An aspartate near the end of a helix is the landmark of this site, flanked by an arginine and a histidine and not far from a patch of leucines. It belongs to an IS110 family transposase from Actinomycetes, and the sequence here may be just one domain of that protein.

Target: MSMLAELVEVVIGVGTHKHTHTAAVLDARTGAVQDRATVDADPDGYAQLLSLAERRSGLRAWAIEGTGGYGAGLARHLADAGELVVELDRPRRPARRSP

The binder is an antibody Fv, starting from these chains: VH: EVQLQESGPSLVKPSQTLSLTCSVTGDFIIAHRWSWIRKFPGNKLEYMGYIDFFGKTSYHPSLKSRISITRDTSKNQYYLQLNSVTTEDTATYYCASNRGQVWGAGTTVTVSS VL: DIVLTQSPATLSVTPGDSVSLSCRASQSVEGNLHWYQQKSHESPRLLIKYASYRNSGIPSRFSGSGSGTDFTLSINSVETEDFGMYFCQQRYRGTTTFGGGTKLEIK

Predicted complex (target, then binder):
Amino acid sequence: MSMLAELVEVVIGVGTHKHTHTAAVLDARTGAVQDRATVDADPDGYAQLLSLAERRSGLRAWAIEGTGGYGAGLARHLADAGELVVELDRPRRPARRSP
Amino acid sequence: EVQLQESGPSLVKPSQTLSLTCSVTGDFIIAHRWSWIRKFPGNKLEYMGYIDFFGKTSYHPSLKSRISITRDTSKNQYYLQLNSVTTEDTATYYCASNRGQVWGAGTTVTVSS
Amino acid sequence: DIVLTQSPATLSVTPGDSVSLSCRASQSVEGNLHWYQQKSHESPRLLIKYASYRNSGIPSRFSGSGSGTDFTLSINSVETEDFGMYFCQQRYRGTTTFGGGTKLEIK
């Protein structure tokens, strides 16, 4: 168990696409969506996402889809900014049979 | 609020190791990325390096062979070691949050015989 | 190494003047350029982040512009408390460097 994970108050989930990224700002404890944004997948869009995240205090973590693909530019920008970045695991198979 | 305070010797002899402490209050040290920056006589700033959330470091290439940044999460402190100092290492040393939002007051270190 | 060149080295003005300070990067840093003020006997103070975003608590007379290699900090109607050193900083692709600074002084 990571002490760092226990301190995270905000999660910014980012779905990445060729030309746009869609972000949801989540309360880490409740999962409640507190804000959403879609930005262009370029440096101006990355700065807009950072500006959105900076409106909240407390430790934040960015959960980004495809940091080696369409999300690579954003992940690099956030790493330069000193942000805590994690990559979302992509499920390779569906869950086992339903109850 | 987050506050930072540098401490350590003000005078170090050439060839010795300069060791500084940054004491952090107002948040957990693992919740941020922390930097050391120095200002030389003549008002030149040099970014020395950082330690991140996971304890991983990154250093300015010119210092890589002689610098070490570490932390102690139980004391909520992080540290600078600079080996084999010369008079060219005379500077005011600052600890800072990596985004530059919060800085310590700075500590002046003179390297002299 | 990304070198940041600030100009002019010294800028002498009268309070009330409007001024622009230049920072030029030796290669593109995209929008990853930040501005700091440092007054005598104080620690640096973050003014502008990501080229154009004012940090919290910074007066609206400070503004930033530019991208790529050419960046400008503008101060509209300089006040007496604005005199001091101004530094640009880049944080891009795992590197961090500062410019050599511009001294803003009273004429």

Every structure and every effect on binding below is computed, with nothing measured. H: and L: mark the binder's heavy and light chains, each numbered sequentially, while residues without a prefix belong to the target.

At the start, the backbone of L:R93 and L:G94 hydrogen-bonds to that aspartate, D80. The heavy chain's CDR-H1 and CDR-H2 loops cover L4, L7, L59 and L84, and L:K49 forms a salt bridge with E54. Each mutant is built on and compared with the baseline, the best design so far.

Problem: Do H:F28->Y and L:Y53->R together reduce the binder's affinity for the target?

Solution: No, predicted affinity increases, and this mutant becomes the baseline. In CDR-H1, the new tyrosine keeps the phenylalanine's contact with L7 and adds M3. In CDR-L2, the arginine trades packing against A47 for a salt bridge with E54, while H:A31 loses its hold on L59. Broader hydrophobic contact and a new charge pair could each help, but we can't divide the credit.

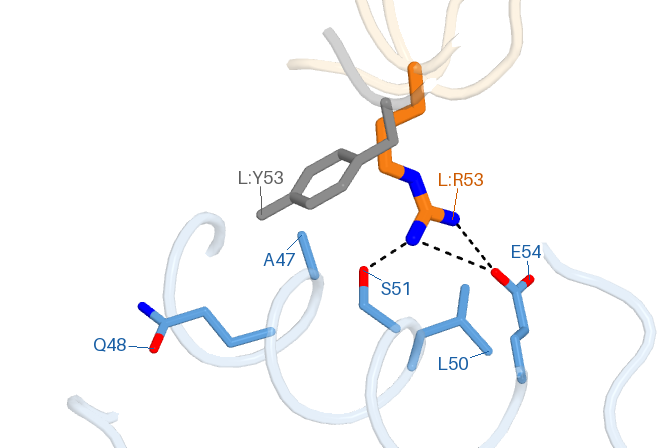
L:Y53->R near A47, S51 and E54, with the old side chain in gray, the new one in orange and target residues in blue. Dashes in these pictures mark polar contacts in a single prediction; the text counts only contacts that most of the models share.

Problem: Is the pair H:A31->P and L:R93->K beneficial, detrimental or neutral?

Solution: Strongly detrimental, by prediction. H:A31 only grazes L59 in the baseline, while L:R93 in CDR-L3 rests against R76 and bonds to D80 through its backbone. The mutant has no reliable docked structure to inspect. Proline might distort CDR-H1, and lysine might sit poorly beside the positive R76, but either explanation is a guess.

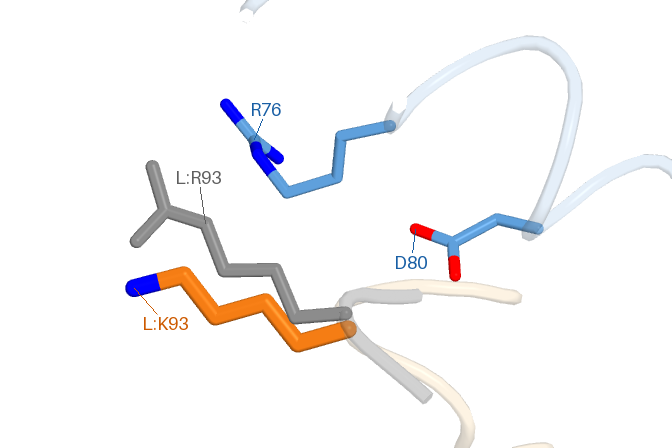
L:R93->K beside R76 and D80.

Problem: Would H:Y28->L and H:R33->T hurt how this binder sticks to the target?

Solution: Yes, they're predicted to hurt badly, leaving no convincing placement on the target. In the baseline, H:Y28 lies against M3 and L7, and H:R33 hydrogen-bonds to the backbone of A79 and touches G82. Arginine suits the exposed carbonyls at a helix end, which threonine is probably too short to reach. Losing the ring at H:28 may contribute too.

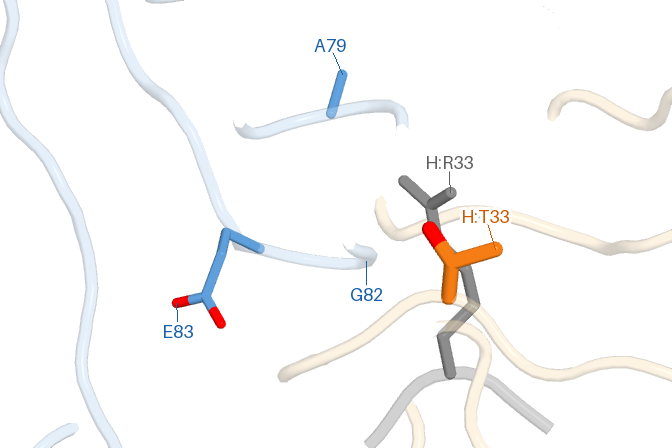
H:R33->T with A79, G82 and E83.

Problem: What is the expected affinity change for the mutant with H:I30->Y and H:N98->K?

Solution: A large decrease. The baseline's H:I30 nestles against M3, L4 and L7, and H:N98 in CDR-H3 just brushes G82. With both replaced, the complex can't be modelled with confidence. Tyrosine may be too bulky for the isoleucine's spot, or lysine may put unwelcome charge next to H:R99.

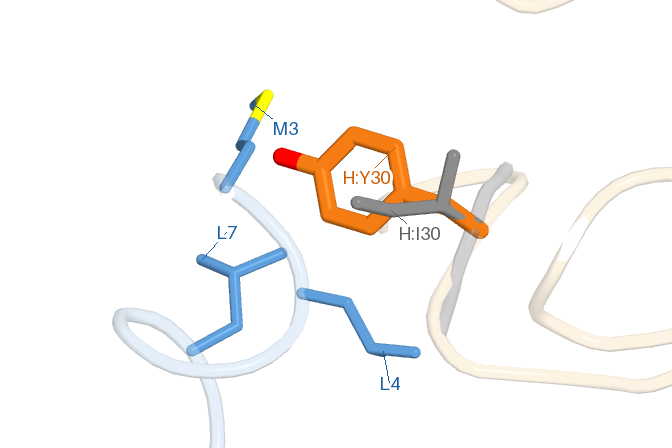
H:I30->Y, laid onto the baseline's pose, with M3, L4 and L7.

Problem: Suppose H:N98->E and H:Q101->M were present. Would this become a poorer binder?

Solution: No, a better one in the prediction, and both mutations join the baseline. Their own contacts don't explain it: the glutamate only skims A81 and G82, and H:101 has no consistent contact before or after. The visible change is in CDR-H1. H:D27 now meets S57 and hydrogen-bonds to the G58 backbone, and H:A31 packs against G58. Meanwhile H:Y28 lets go of M3 and L7, and H:I30 leaves M3. The effect may be indirect, settling the heavy chain against the target's S57–G58 loop.

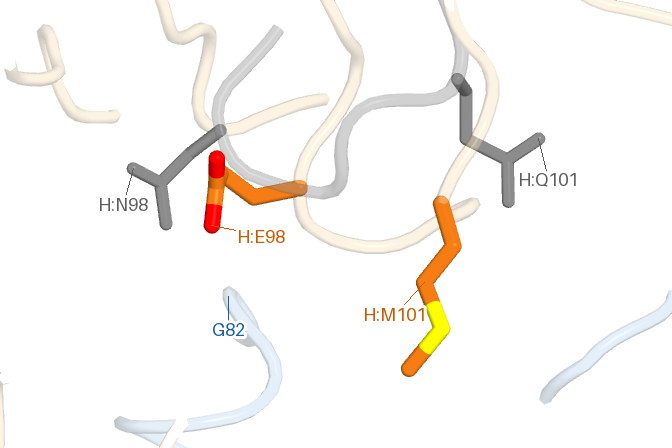
H:N98->E and H:Q101->M, shown with G82.

Problem: Does H:F53->Y reduce affinity for the target?

Solution: No, the modelled affinity rises, so the tyrosine is carried forward. The phenylalanine in CDR-H2 sits against L59, G82, E83 and L84. Tyrosine keeps the packing with L59, E83 and L84 and adds a hydrogen bond to the G82 backbone. This single mutation adds only a hydroxyl, so the likely lesson is a clean one: a ring at the edge of a hydrophobic patch can profit from a polar tip when a backbone partner is within reach.

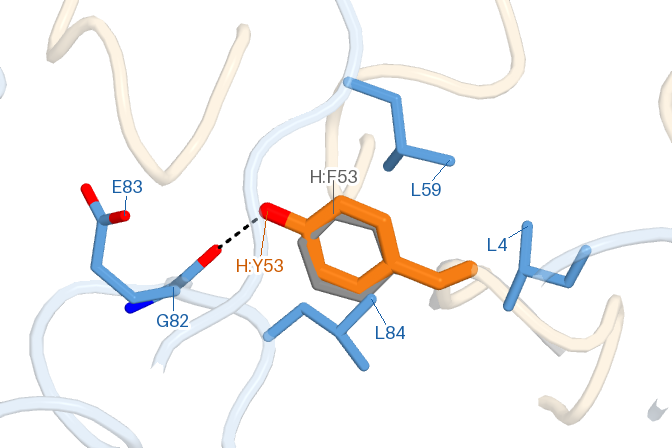
H:F53->Y among L4, L59, G82, E83 and L84.

Problem: Which label fits L:Y50->A: beneficial, detrimental or neutral?

Solution: Detrimental, according to the prediction. This CDR-L2 tyrosine leans on the target's L50 and H77, and alanine makes no lasting contact, presumably because it can't span the gap. The heavy chain changes too: H:D27 and H:A31 release the S57–G58 loop, and CDR-H1 regains its earlier contacts with M3 and L7. That suggests the ring helps position the whole Fv.

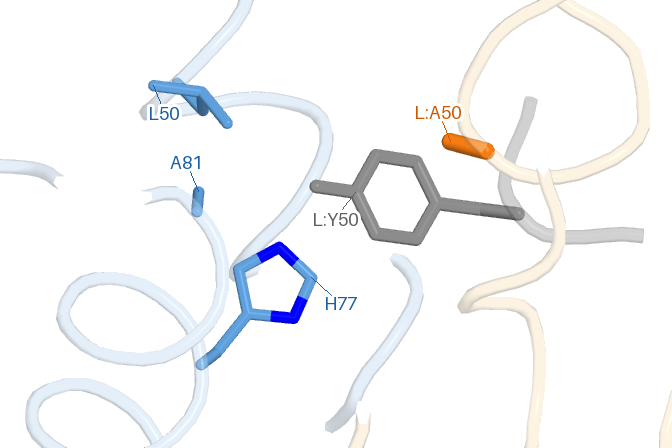
L:Y50->A with the target's L50, H77 and A81.

Problem: Would H:R99->E hurt the binder's grip on the target?

Solution: Yes, it's predicted to hurt a great deal, and no dependable pose emerges. In the baseline this CDR-H3 arginine lies against R60, so reversing its charge looks attractive. But it also hydrogen-bonds to the backbone of R56 and G58. Glutamate can't donate hydrogen bonds to carbonyls, and it would bring negative charge near E83. Those costs probably outweigh any attraction to R60.

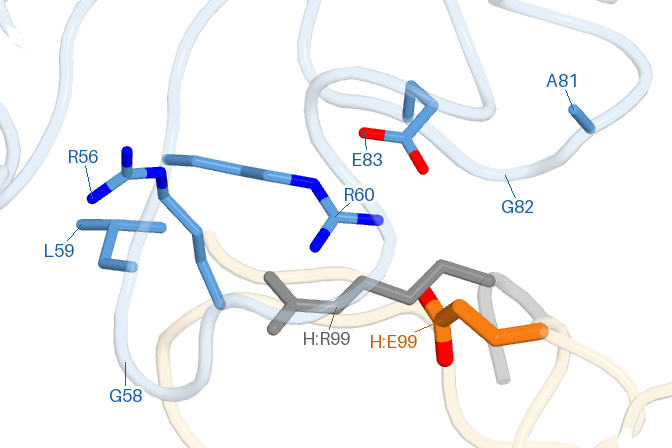
H:R99->E, laid onto the baseline's pose, with R56, G58, R60 and E83.

Problem: What affinity change is expected for H:R99->K?

Solution: A decrease. Lysine keeps the charge but loses the bonds to R56 and G58, resting against E83 instead. H:D27 and H:A31 also come off the S57–G58 loop. H:Y53 gains contact with L4 and L:R53 pairs with E54, without making up the difference. Taken with the glutamate result, this suggests that positive charge is only part of the job, and that arginine's reach and broad hydrogen-bonding head matter too.

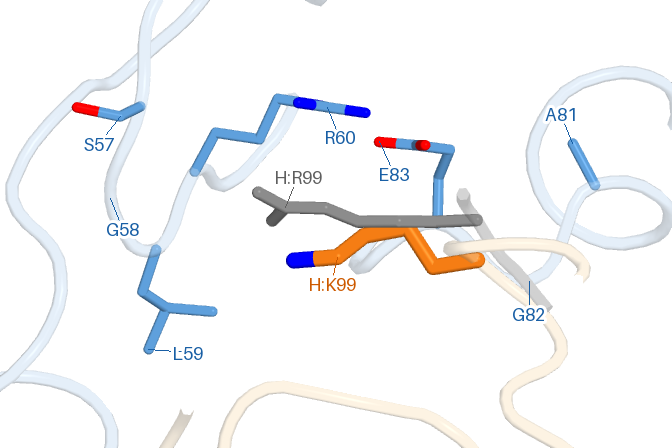
H:R99->K with G58, R60 and E83.

Problem: Suppose the binder carried H:I30->V and L:Y50->N. Would it bind more poorly?

Solution: Yes, it's modelled as a poorer binder. The baseline's H:I30 packs against L7 and L59, whereas the shorter valine only grazes M3, L4 and L7. Asparagine at L:50, like alanine, fails to replace the ring's contacts with the target's L50 and H77. The CDR-H1 contacts with S57 and G58 disappear again. Since removing that ring is costly by itself, we can't say how much the valine matters.

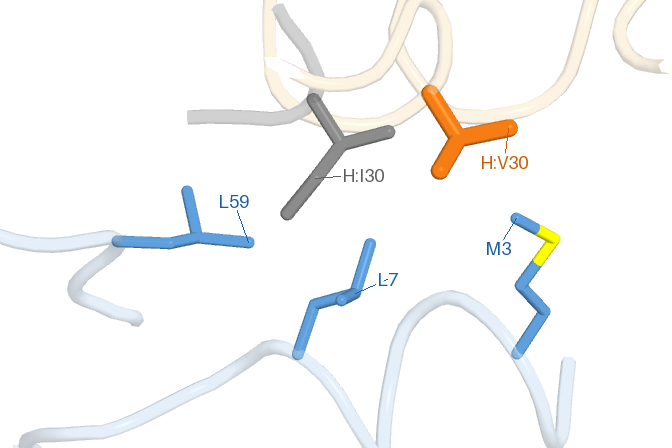
H:I30->V with M3, L7 and L59.

Problem: Do H:Y28->D and L:R53->Y reduce the binder's affinity?

Solution: No, predicted affinity holds about steady, and the baseline stays. By now H:Y28 only brushes E9 and G58, so little is lost when aspartate makes no regular contact. L:R53 packs against A47 in this baseline, without its earlier salt bridge. The restored tyrosine keeps that packing and adds a hydrogen bond to D44. Both positions look tolerant in this pose, although opposing effects could be cancelling.

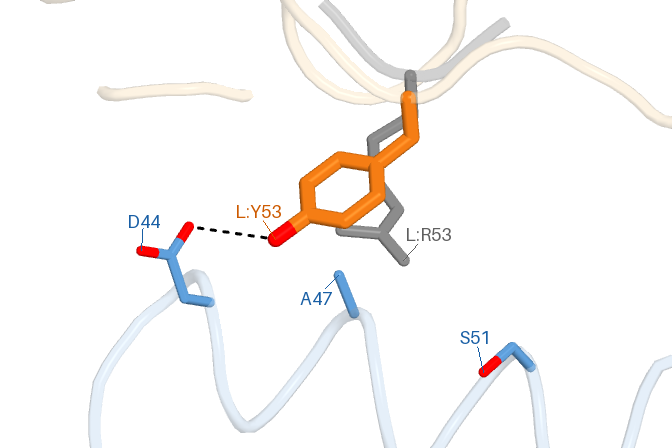
L:R53->Y with D44, A47 and S51.

Problem: Would you label H:F54->Y with H:R99->K beneficial, detrimental or neutral?

Solution: The prediction is detrimental. H:F54 in CDR-H2 covers M1, L4 and L84, and tyrosine keeps the leucines but loses M1, with no new hydrogen bond. The lysine behaves as it does alone, moving to E83 while the heavy chain's contacts with R56, S57 and G58 vanish. H:Y53 again picks up L4. The lysine could account for the decline, leaving the tyrosine's effect uncertain.

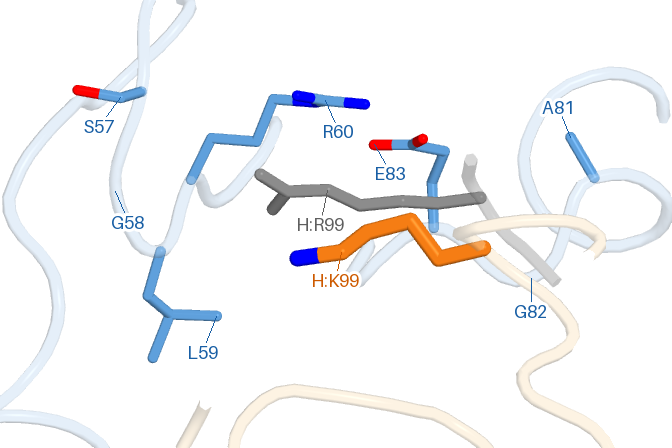
H:R99->K alongside S57, G58, R60 and E83.

Problem: Would L:R93->S and L:G94->Y hurt how the binder sticks?

Solution: Yes, the predicted harm is severe, with no trustworthy binding arrangement left. Both original residues hydrogen-bond to D80 through their backbone. Such bonds depend on loop shape, and glycine allows conformations that other residues resist. Tyrosine could bend CDR-L3 away from D80 or simply not fit, though the serine may share the blame.

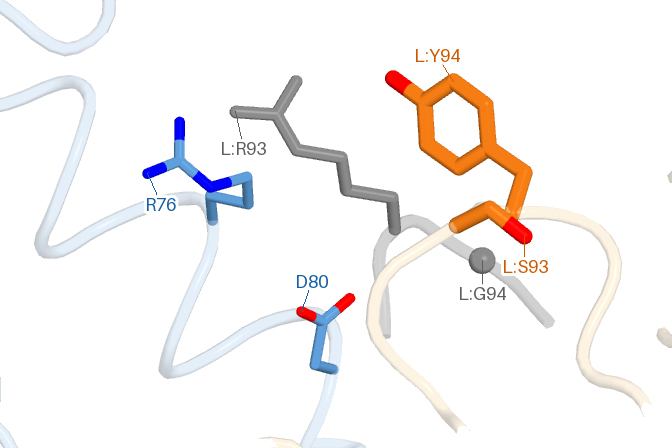
L:R93->S and L:G94->Y with R76 and D80.

Problem: What should we expect of affinity with H:Y53->R and H:F54->N?

Solution: A large predicted decrease. In the baseline these neighboring rings cover M1, L4, L59, E83 and L84, with H:Y53 also bonded to G82. The mutant finds no well-defined position on the target. Arginine could in principle pair with E83, but charged and polar side chains are probably poor cover for so many leucines.

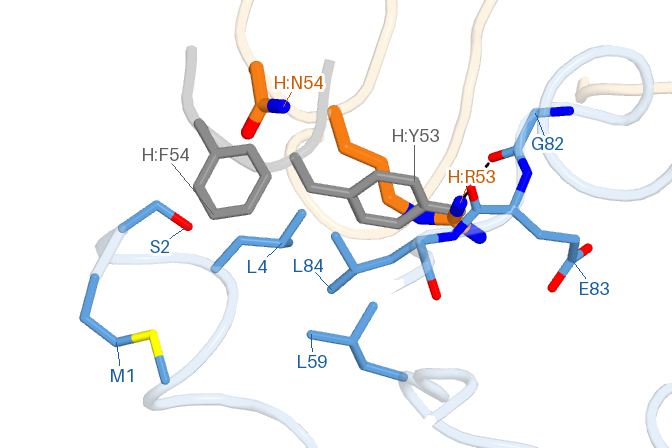
H:Y53->R and H:F54->N with M1, L4, L59, G82, E83 and L84.

Problem: Suppose L:R93->M were present. Would the binder be poorer for it?

Solution: No, it's predicted to be about as good as before, and the baseline is unchanged. Methionine removes the like-charge pairing with R76, packs against that residue and keeps the backbone bond to D80. So arginine itself seems dispensable here. This casts more suspicion on H:A31->P and L:G94->Y in the earlier pairs, although lysine and serine at L:93 are never tested alone.

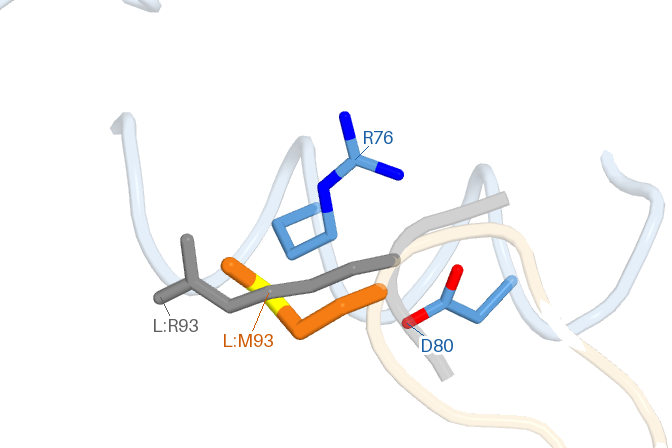
L:R93->M next to R76 and D80.

The best design overall carries H:F28->Y, H:F53->Y, H:N98->E, H:Q101->M and L:Y53->R. It is predicted to bind far better than the starting Fv, with a confidently modelled interface.

Final design: VH: EVQLQESGPSLVKPSQTLSLTCSVTGDYIIAHRWSWIRKFPGNKLEYMGYIDYFGKTSYHPSLKSRISITRDTSKNQYYLQLNSVTTEDTATYYCASERGMVWGAGTTVTVSS VL: DIVLTQSPATLSVTPGDSVSLSCRASQSVEGNLHWYQQKSHESPRLLIKYASRRNSGIPSRFSGSGSGTDFTLSINSVETEDFGMYFCQQRYRGTTTFGGGTKLEIK

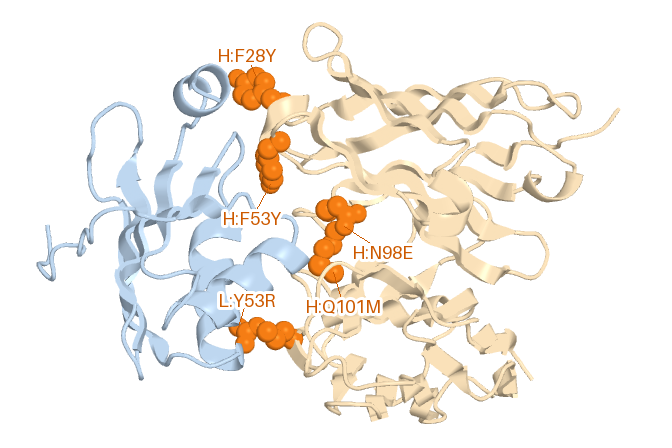
The whole final complex, with the target in pale blue, the binder in pale orange and side chains that differ from the start as orange spheres.

So what does this target want? The single mutations give the firmest guidance. The predictions favor tyrosine at H:53 to cover L59 and L84 while bonding to G82, arginine at H:99 for the backbone of R56 and G58, and a large ring at L:50 against the target's L50 and H77.

On the weaker evidence of paired mutations, they favor isoleucine at H:30 and phenylalanine at H:54 on the leucine patch, arginine at H:33 for the A79 backbone, and glycine at L:94 beside D80. H:E98 and H:M101 are favored as a pair, possibly for helping H:D27 and H:A31 settle on the S57–G58 loop. L:K49 supplies a salt bridge to E54 but goes untested, while H:28, L:53 and L:93 seem to allow some variety.

The predictions argue against shrinking L:Y50, making the CDR-H2 rings into charged or small polar residues, and swapping H:R99 for lysine or glutamate, even with R60 so close. They also suggest caution with proline at H:31 and extra bulk at H:30 or L:94.